# Minor tail protein minibinder: interface changes, variant by variant

The target is Minor tail protein, and the sequence shown may be one domain of it.

Target sequence: MAATNADKIEIAEFIASRGDKITAHEGDPGTNGANQIGSSSGNTTWGAGVIVGNDAVVTGSPIPFSIPAGKTVSHFGVWNGATFRRGYALDASITVGSTGPAPVDITPKIKYTG

Starting binder, the first reference: MKIYKVKTPLGRIETVRVTKEEDKGDYYDLDVEVIDKNGNVLIKQKMIQEKKKKGELKLPSAEKYTILEVIKD

Computed backbone of the complex, before any changes:
Amino acid sequence: MAATNADKIEIAEFIASRGDKITAHEGDPGTNGANQIGSSSGNTTWGAGVIVGNDAVVTGSPIPFSIPAGKTVSHFGVWNGATFRRGYALDASITVGSTGPAPVDITPKIKYTG
Amino acid sequence: MKIYKVKTPLGRIETVRVTKEEDKGDYYDLDVEVIDKNGNVLIKQKMIQEKKKKGELKLPSAEKYTILEVIKD
Repeated sequence: MAATNADKIEIAEFIASRGDKITAHEGDPGTNGANQIGSSSGNTTWGAGVIVGNDAVVTGSPIPFSIPAGKTVSHFGVWNGATFRRGYALDASITVGSTGPAPVDITPKIKYTG
Repeated sequence: MKIYKVKTPLGRIETVRVTKEEDKGDYYDLDVEVIDKNGNVLIKQKMIQEKKKKGELKLPSAEKYTILEVIKD
């Protein structure tokens, strides 16, 4: 399917508008927010969509987490209040060592390829 | 091993130690440890450094860290 860059951006921004609460996860959140690390969250501010290669990408402001020792952050979850919307894998996992807890920032990204 | 003092986008000051560096042409892929004042490893993560942007490191997720000081080269 061929879509204009403007259309891709509008779709990505709509997907992002479905929720701004971010959670940290040590596995795939599935369809219900599974594998959350602790109970903390933060509300991101979504930026404007931009084209990166063939994708429209919407990036949110970074959200700080205190991650316990020995945990690996592999995913983030996106919620609208208490309603789980979707999960995403991080581009690379982040592992907290045995002397934690340690601060880990998650910068959420929404990608739409068309 | 290279060691940088960096400022995160949220303003934290961190000391990052590069444990592996792979030359990818226009950028380096890095394995990085964030360390405390005693050298204990707090975080292990991947980073990227574009060769044309020597004053910064970034996470694969595009979060940009400003290099404040090259502690060890």

Nothing here comes from a binding measurement: the structures and the effects of every change are computed predictions.

1. This variant combines Ile43 to Tyr and Lys44 to Ser, neighbors on the binder's strand 4. In the reference, Ile43 packs against the target's Ala102, while Lys44 pairs with the target's Thr95 backbone to backbone. If the binder is given Ile43 to Tyr and Lys44 to Ser, it will likely bind the target much worse. Tyr43 reaches more of the target, touching Ile94, Ala102 and Val104, but Ser44 only grazes Ile94 and Thr95, and the backbone pairing is gone. Further along the strand, Gln45 loses Ile94 and Lys46 loses Ala92. The likely problem is that the strand no longer sits properly against the target, though the two changes are not separated. The reference stays.

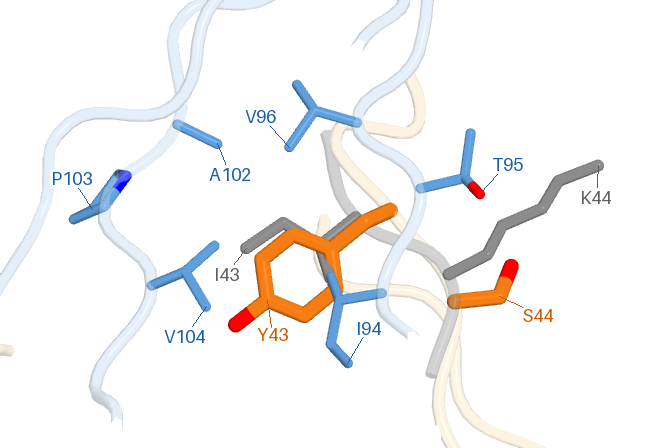
Close-up of Ile43 to Tyr and Lys44 to Ser, with the old side chains gray, the new ones orange and the target's residues blue, among them Ile94, Thr95, Ala102 and Val104. In every panel, a dashed line is a polar contact in that particular model; the discussion ignores those that don't recur across predictions.

2. Here Leu10 becomes Phe and Arg12 becomes Gln. Leu10 sits in a binder loop and packs on the target's Pro62, Pro64 and Asp105. Arg12, on strand 2, lies against Pro103 and forms a salt bridge with Asp105. For Leu10 to Phe with Arg12 to Gln, binding to the target is predicted to be far lower. The model does not settle on a reliable placement for this variant, so no new contacts can be read. One probable factor is charge: Gln is neutral and cannot replace Arg12's salt bridge. What Phe10 contributes is unknown. The reference is unchanged.

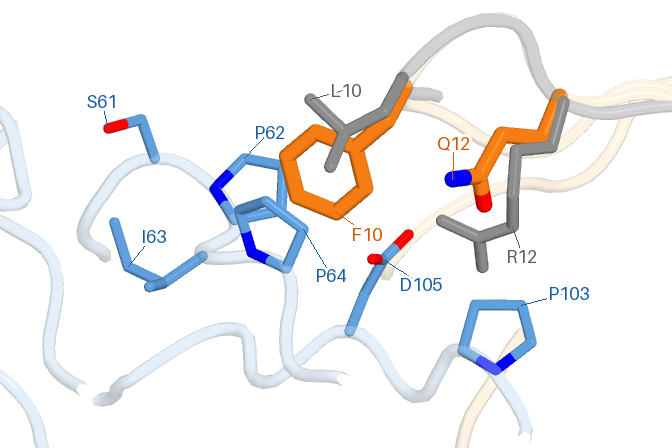
Close-up of Leu10 to Phe and Arg12 to Gln, laid onto the earlier design's pose, near the target's Pro62, Pro64, Pro103 and Asp105.

3. Ile43 to His is a single change in the middle of strand 4, where the Ile side chain rests on the target's Ala102. The binder bearing Ile43 to His is predicted to stick to the target far worse than the reference. Again the computed structure is too uncertain to assign contacts to His43. Since this change stands alone, the loss belongs to it. His is more polar than Ile, which probably suits the nonpolar Ala102 less well. The reference remains as it was.

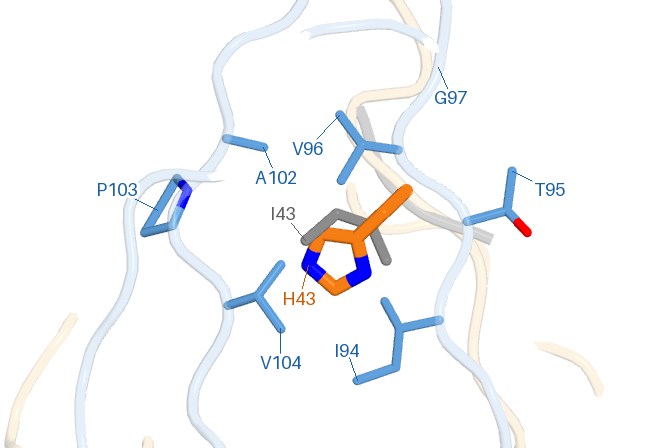
Close-up of Ile43 to His, with the target's Ile94, Thr95, Ala102 and Val104 among the residues drawn.

4. Leu10 to Ser returns to the loop residue that covers the target's Pro62, Pro64 and Asp105, this time with a small polar side chain. The Leu10 to Ser mutant should bind the target far less avidly than the reference. Ser10 still touches Pro62 and hydrogen-bonds to Asp105 through both its backbone and its side chain, but it no longer reaches Pro64. Nearby, Thr8 gains a hydrogen bond to Asp105, Pro9 packs on Pro62 and Ser61 on Asp91, while Glu63 loses its hydrogen bond to Thr107. The new polar contacts apparently do not make up for the lost nonpolar bulk of Leu. The reference holds.

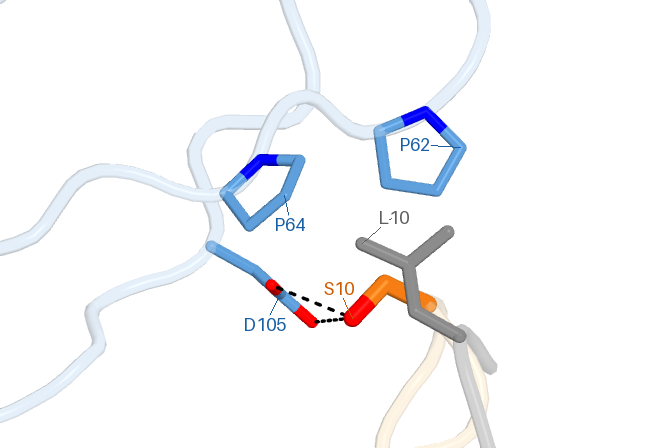
Close-up of Leu10 to Ser beside the target's Pro62, Pro64 and Asp105.

5. Glu63 to Gln alters strand 6. Glu63 hydrogen-bonds to the target's Thr107 but also lies close to Asp105, which carries the same negative charge. Glu63 to Gln within the binding region of the binder is predicted to have a neutral influence on binding to the target. Gln63 keeps the hydrogen bond to Thr107 and removes the like-charge contact. Relieving that repulsion might be expected to help, yet no clear gain appears, and the contacts do not say why. The reference keeps Glu63.

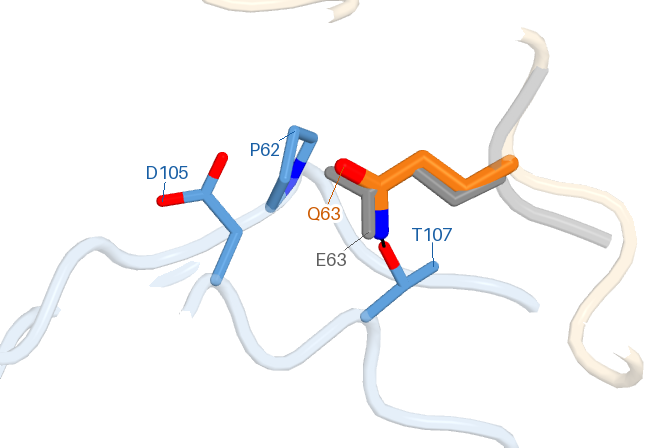
Close-up of Glu63 to Gln near the target's Pro62, Asp105 and Thr107.

6. Ala62 to Gly and Tyr65 to Asn flank the same part of strand 6. Neither Ala62 nor Tyr65 makes a steady contact with the target. For the binder carrying Ala62 to Gly and Tyr65 to Asn, the association with the target is predicted to be favored over the reference. Gly62 and Asn65 do not touch the target steadily either; the one gain is that Glu63 now packs on Thr107 as well as bonding to it. An indirect effect through the strand is possible, but the contacts do not establish it or show which change matters. Both are carried forward, so the reference now has Gly62 and Asn65.

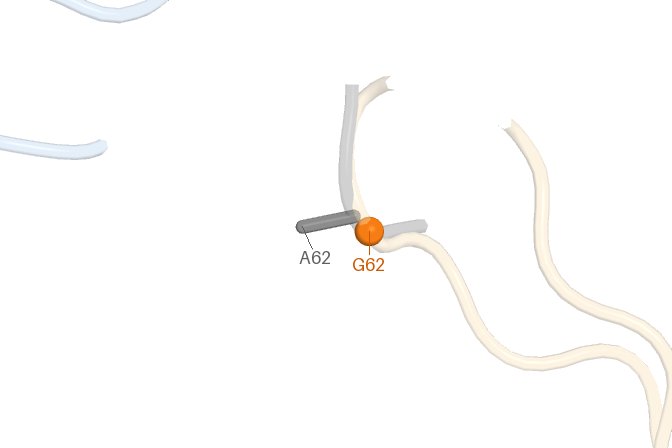
Close-up of Ala62 to Gly, where no target residue is close enough to be drawn.

7. Glu63 to Gln is made again, now beside Gly62 and Asn65. In this reference, Glu63 both packs on the target's Thr107 and hydrogen-bonds to it. If the binder is given Glu63 to Gln in this setting, it will likely bind the target better. Gln63 keeps the hydrogen bond but not the packing, and Pro60 loses its contact with Ala92. With fewer contacts on view, the gain is not explained by them. It does show that the same change can count differently once its neighbors differ. The reference takes on Gln63.

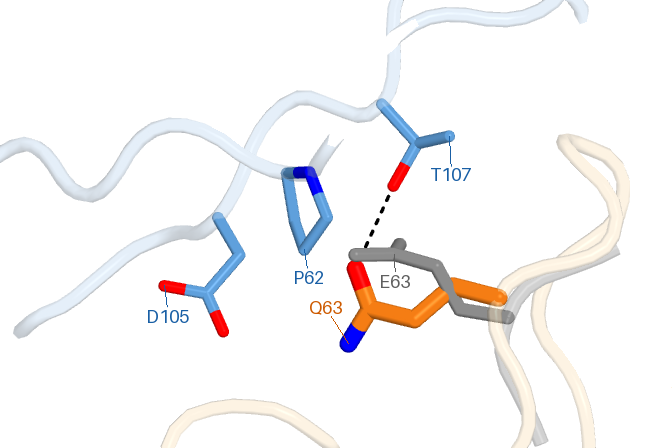
Close-up of Glu63 to Gln in the updated reference, near the target's Pro62, Asp105 and Thr107.

8. Pro60 to Leu falls in the loop before strand 6, and Gln63 to Asn on the strand itself. Pro60 lightly touches the target's Asp91, Ala92 and Lys109; Gln63 hydrogen-bonds to Thr107. For Pro60 to Leu with Gln63 to Asn, binding to the target is predicted to be far lower. Leu60 packs on Asp91, while Asn63 merely brushes Asp105 and Thr107 and forms no hydrogen bond. That lost bond may contribute, but the contacts do not account for so large a drop, nor divide it between the changes. The reference keeps Pro60 and Gln63.

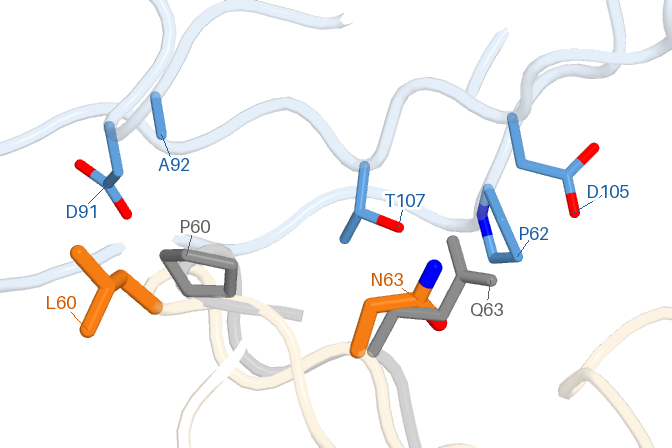
Close-up of Pro60 to Leu and Gln63 to Asn, with the target's Asp91, Ala92, Asp105 and Thr107 among the residues drawn.

9. Leu10 to Ile and Leu42 to Phe are tried together. Leu10 packs on the target's Pro62 and Pro64, and Leu42, on strand 4, pairs with Gly97 through the backbone. The binder bearing Leu10 to Ile and Leu42 to Phe is predicted to stick to the target far worse than the reference. On paper the contacts grow: Ile10 covers Pro62, Pro64 and Asp105, Phe42 keeps the Gly97 pairing and adds Thr99, and Val41 makes a backbone hydrogen bond to Thr99. Phe's larger aromatic ring may fit poorly here, but Ile10 could share the blame. The reference is kept.

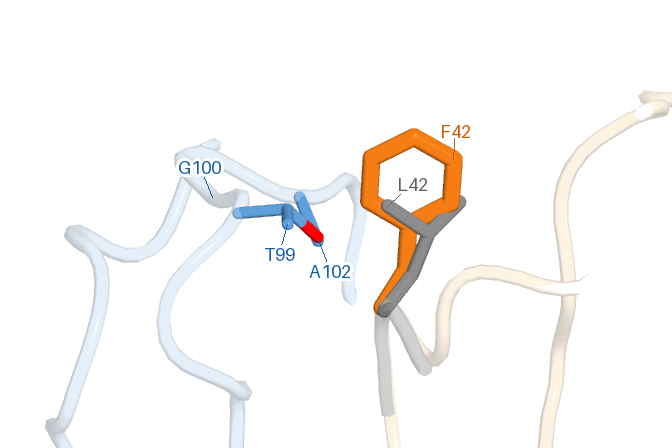
Close-up of Leu42 to Phe, with the target's Thr99, Gly100 and Ala102.

10. This variant pairs Arg12 to Lys with Lys44 to Val. Arg12 packs on the target's Pro103 and forms a salt bridge with Asp105; Lys44 pairs with the backbone of Thr95. The Arg12 to Lys, Lys44 to Val mutant should bind the target less avidly than the reference. Lys12 retains both of Arg12's contacts, Val44 retains the backbone pairing, and Pro60 even gains Ala92. The contacts therefore give no reason for the loss, and the changes are not tested apart. Arg12 and Lys44 stay in the reference.

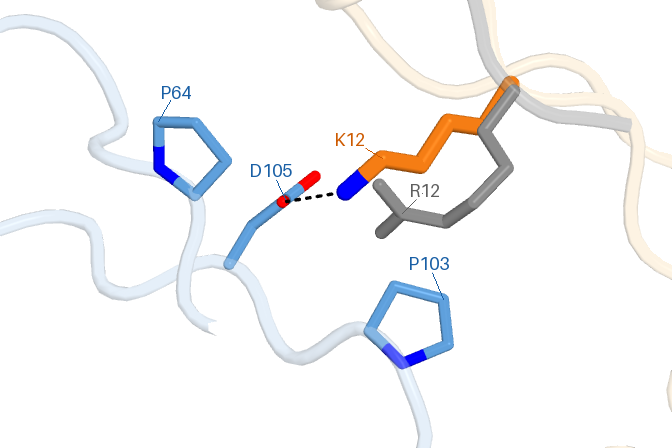
Close-up of Arg12 to Lys near the target's Pro64, Pro103 and Asp105.

11. Lys46 to Trp, on strand 4, joins Gln63 to Arg, on strand 6. Lys46 packs on the target's Ala92, and Gln63 hydrogen-bonds to Thr107. Lys46 to Trp and Gln63 to Arg within the binding region of the binder are predicted to strongly disfavor binding to the target. Trp46 still packs on Ala92, while Arg63 packs on Thr107 without the hydrogen bond. Trp is much bulkier than Lys and lacks its charge, so it may suit this spot poorly, but Arg63 cannot be cleared. The reference does not change.

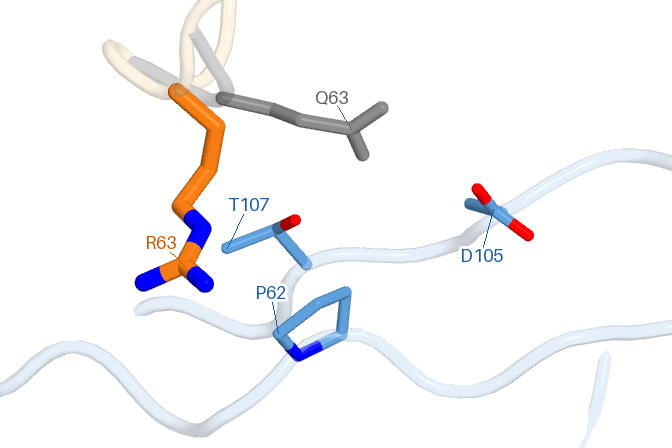
Close-up of Gln63 to Arg near the target's Pro62, Asp105 and Thr107.

12. Val41 to Ala trims a loop residue that only skims the target's Gly97 and Thr99, and Gln63 to Met replaces the hydrogen bond donor or acceptor facing Thr107 with a nonpolar chain. For the binder carrying Val41 to Ala and Gln63 to Met, the association with the target is predicted to be on par with the reference. Ala41 skims the same two residues. Met63 gives up the hydrogen bond but packs on Pro62 and Thr107, and Pro60 gains Ala92. The added nonpolar contact may offset the lost bond. The reference stands.

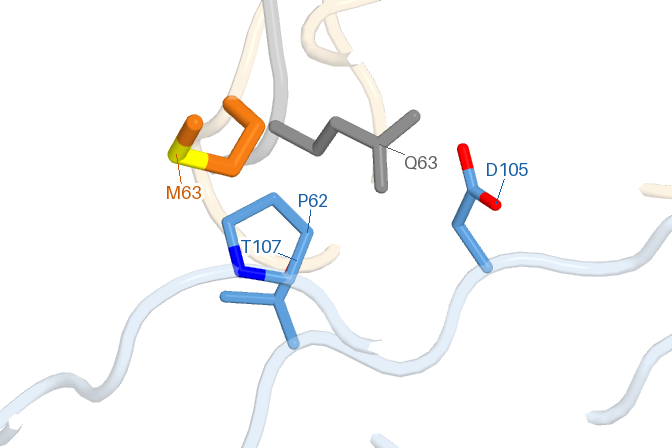
Close-up of Gln63 to Met near the target's Pro62, Asp105 and Thr107.

13. Thr8 to Arg, on strand 1, is combined with Gln63 to Tyr. Thr8 makes slight contact with the target's Asp105, and Gln63 holds its hydrogen bond to Thr107. If the binder is given Thr8 to Arg and Gln63 to Tyr, it will likely bind the target no differently. Arg8 has no steady contact, despite a charge opposite to that of Asp105. Tyr63 packs on Pro62 and Thr107, Asn40 gains Thr99 and Ile43 gains Val104. As with Met63, packing may compensate for the missing hydrogen bond. Neither change enters the reference.

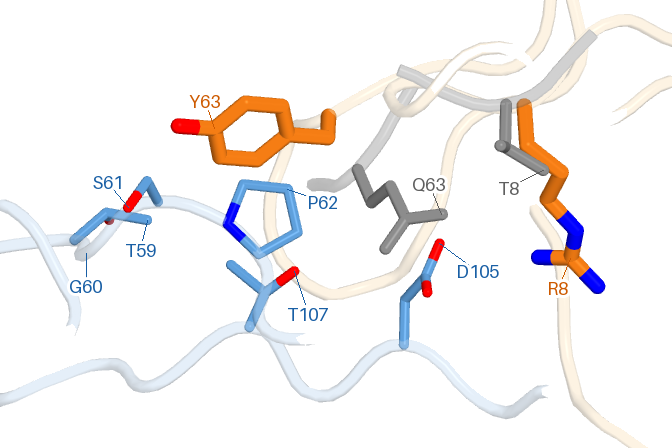
Close-up of Gln63 to Tyr and Thr8 to Arg, with the target's Pro62, Asp105 and Thr107 among the residues drawn.

14. Val41 to Asp puts a charge into the loop before strand 4, and Gln45 to Leu makes a strand residue nonpolar. Val41 grazes the target's Gly97 and Thr99; Gln45 packs on Ile94. For Val41 to Asp with Gln45 to Leu, binding to the target is predicted to be lower. Asp41 touches only Thr99, lightly, and Leu45 still packs on Ile94. A charge beside uncharged Gly97 and Thr99 is a plausible cost, but Leu45 is not ruled out. The reference keeps Val41 and Gln45.

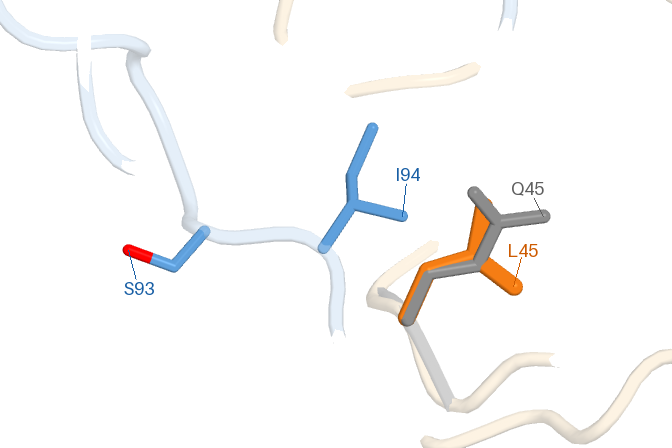
Close-up of Gln45 to Leu near the target's Ser93 and Ile94.

15. Ile48 to Val, on strand 4, comes with Gln63 to Asp. Ile48 has no steady target contact, whereas Gln63 hydrogen-bonds to Thr107. The binder bearing Ile48 to Val and Gln63 to Asp is predicted to stick to the target better than the reference. Val48 remains without contact, and Asp63 packs on Thr107 but loses the hydrogen bond. Elsewhere, Pro9 packs on Pro62, and Pro60 packs on Ala92 and pairs with the backbone of Asp91. These extra loop contacts may account for the gain, though neither change can claim it alone. The reference now carries Val48 and Asp63, with Gly62 and Asn65.

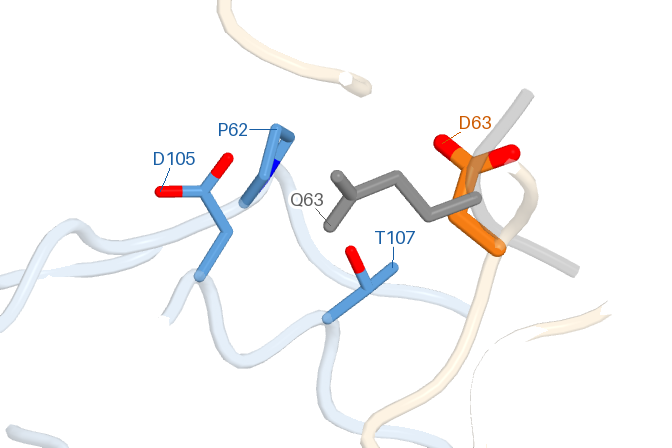
Close-up of Gln63 to Asp near the target's Pro62, Asp105 and Thr107.

16. Leu42 to Phe appears again, this time with Asp63 to Leu. Leu42 pairs with Gly97 through the backbone, and Asp63 packs on Thr107. The Leu42 to Phe, Asp63 to Leu mutant should bind the target far less avidly than the reference. Phe42 keeps the pairing and packs on Thr99 and Ala102; Leu63 packs on Pro62 and Thr107. Val41 gains a backbone hydrogen bond to Thr99, and Ser61 packs on Thr107. Against this, Pro9 leaves Pro62, and Pro60 loses Ile94 and its pairing with Asp91. Phe42's bulk may again be a poor fit, but the pair is not separated. The reference is retained.

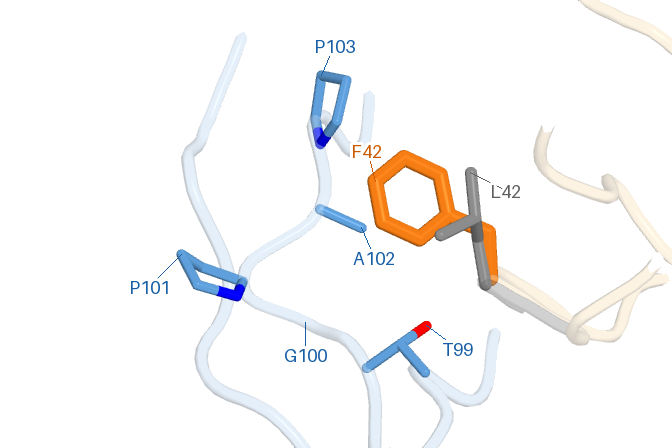
Close-up of Leu42 to Phe, with the target's Thr99, Ala102 and Pro103 among the residues drawn.

17. Arg12 to Leu and Lys46 to Val each replace a positive side chain with a nonpolar one. Arg12 packs on the target's Pro103 and forms a salt bridge with Asp105, while Lys46 packs on Ala92. Arg12 to Leu and Lys46 to Val within the binding region of the binder are predicted to strongly disfavor binding to the target. The model gives no trustworthy placement, so the new contacts are unknown. Leu cannot form Arg12's salt bridge, which is a likely part of the loss; Val46's share is unclear. Both original residues stay in the reference.

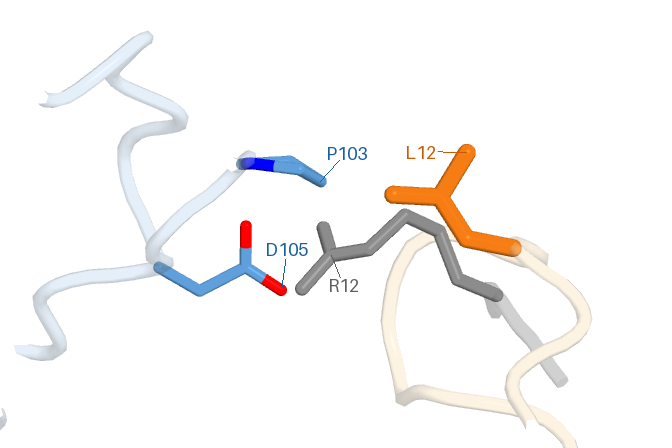
Close-up of Arg12 to Leu near the target's Pro103 and Asp105.

18. Thr8 to Ser and Pro9 to Ile sit side by side, at the end of strand 1 and in the loop after it. Thr8 brushes the target's Asp105, and Pro9 packs on Pro62. For the binder carrying Thr8 to Ser and Pro9 to Ile, the association with the target is predicted to be disfavored relative to the reference. Ser8 and Ile9 keep those contacts, Asn40 gains Thr99, and Ser61 makes a backbone hydrogen bond to Lys109. Pro60, however, loses its pairing with Asp91 and its packing on Asp91 and Ile94, which may be where the cost lies. The reference is not replaced.

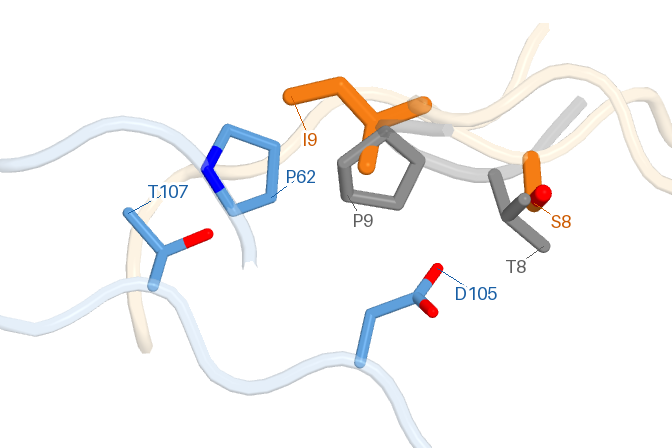
Close-up of Pro9 to Ile and Thr8 to Ser near the target's Pro62, Asp105 and Thr107.

The overall best is therefore the reference from variant 15, which differs from the starting binder by Ile48 to Val, Ala62 to Gly, Glu63 to Asp and Tyr65 to Asn. It is predicted to bind far better than the start.

Best design: MKIYKVKTPLGRIETVRVTKEEDKGDYYDLDVEVIDKNGNVLIKQKMVQEKKKKGELKLPSGDKNTILEVIKD

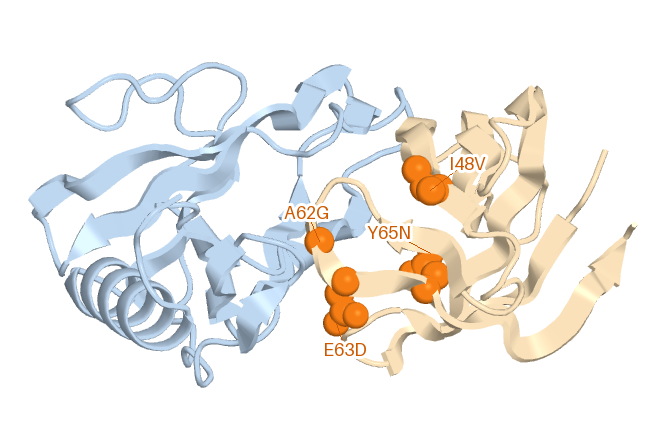
The whole complex of the best design, with the target pale blue, the binder pale orange and the side chains that differ from the start shown as orange spheres.

**What this target wants from a binder**

The predictions favor a nonpolar side chain at position 10, where Leu covers Pro62 and Pro64; Ser alone costs a great deal, while Ile is tested only alongside Phe42. Position 12 favors Arg, which joins Pro103 contact to a salt bridge with Asp105. Uncharged replacements fall in strongly losing pairs, and Lys keeps the contacts but sits in a losing pair too.

Strand 4 lies along the target's Gly97, Thr95, Ile94 and Ala92. Ile43 should stay nonpolar, since His alone is very costly. Leu is the safer choice at 42, as both pairs containing Phe lose heavily. Lys is favored at 44 and 46, although every replacement there comes with another change. In the loop at 41, a small nonpolar residue looks safer than a charge.

Position 63 is more forgiving. Gln, Met, Tyr and Asp all appear in variants that hold steady or improve, and Asp is in the best design despite its charge near Asp105, so charge alone does not predict the result there. Pro at 9 and 60 is worth keeping, with the same caution about paired changes. Finally, changes at 48, 62 and 65, which never steadily touch the target, accompany gains, so residues beyond the contact surface deserve attention. More contacts do not guarantee a better prediction: Phe42 adds them in both of its variants, and both lose badly.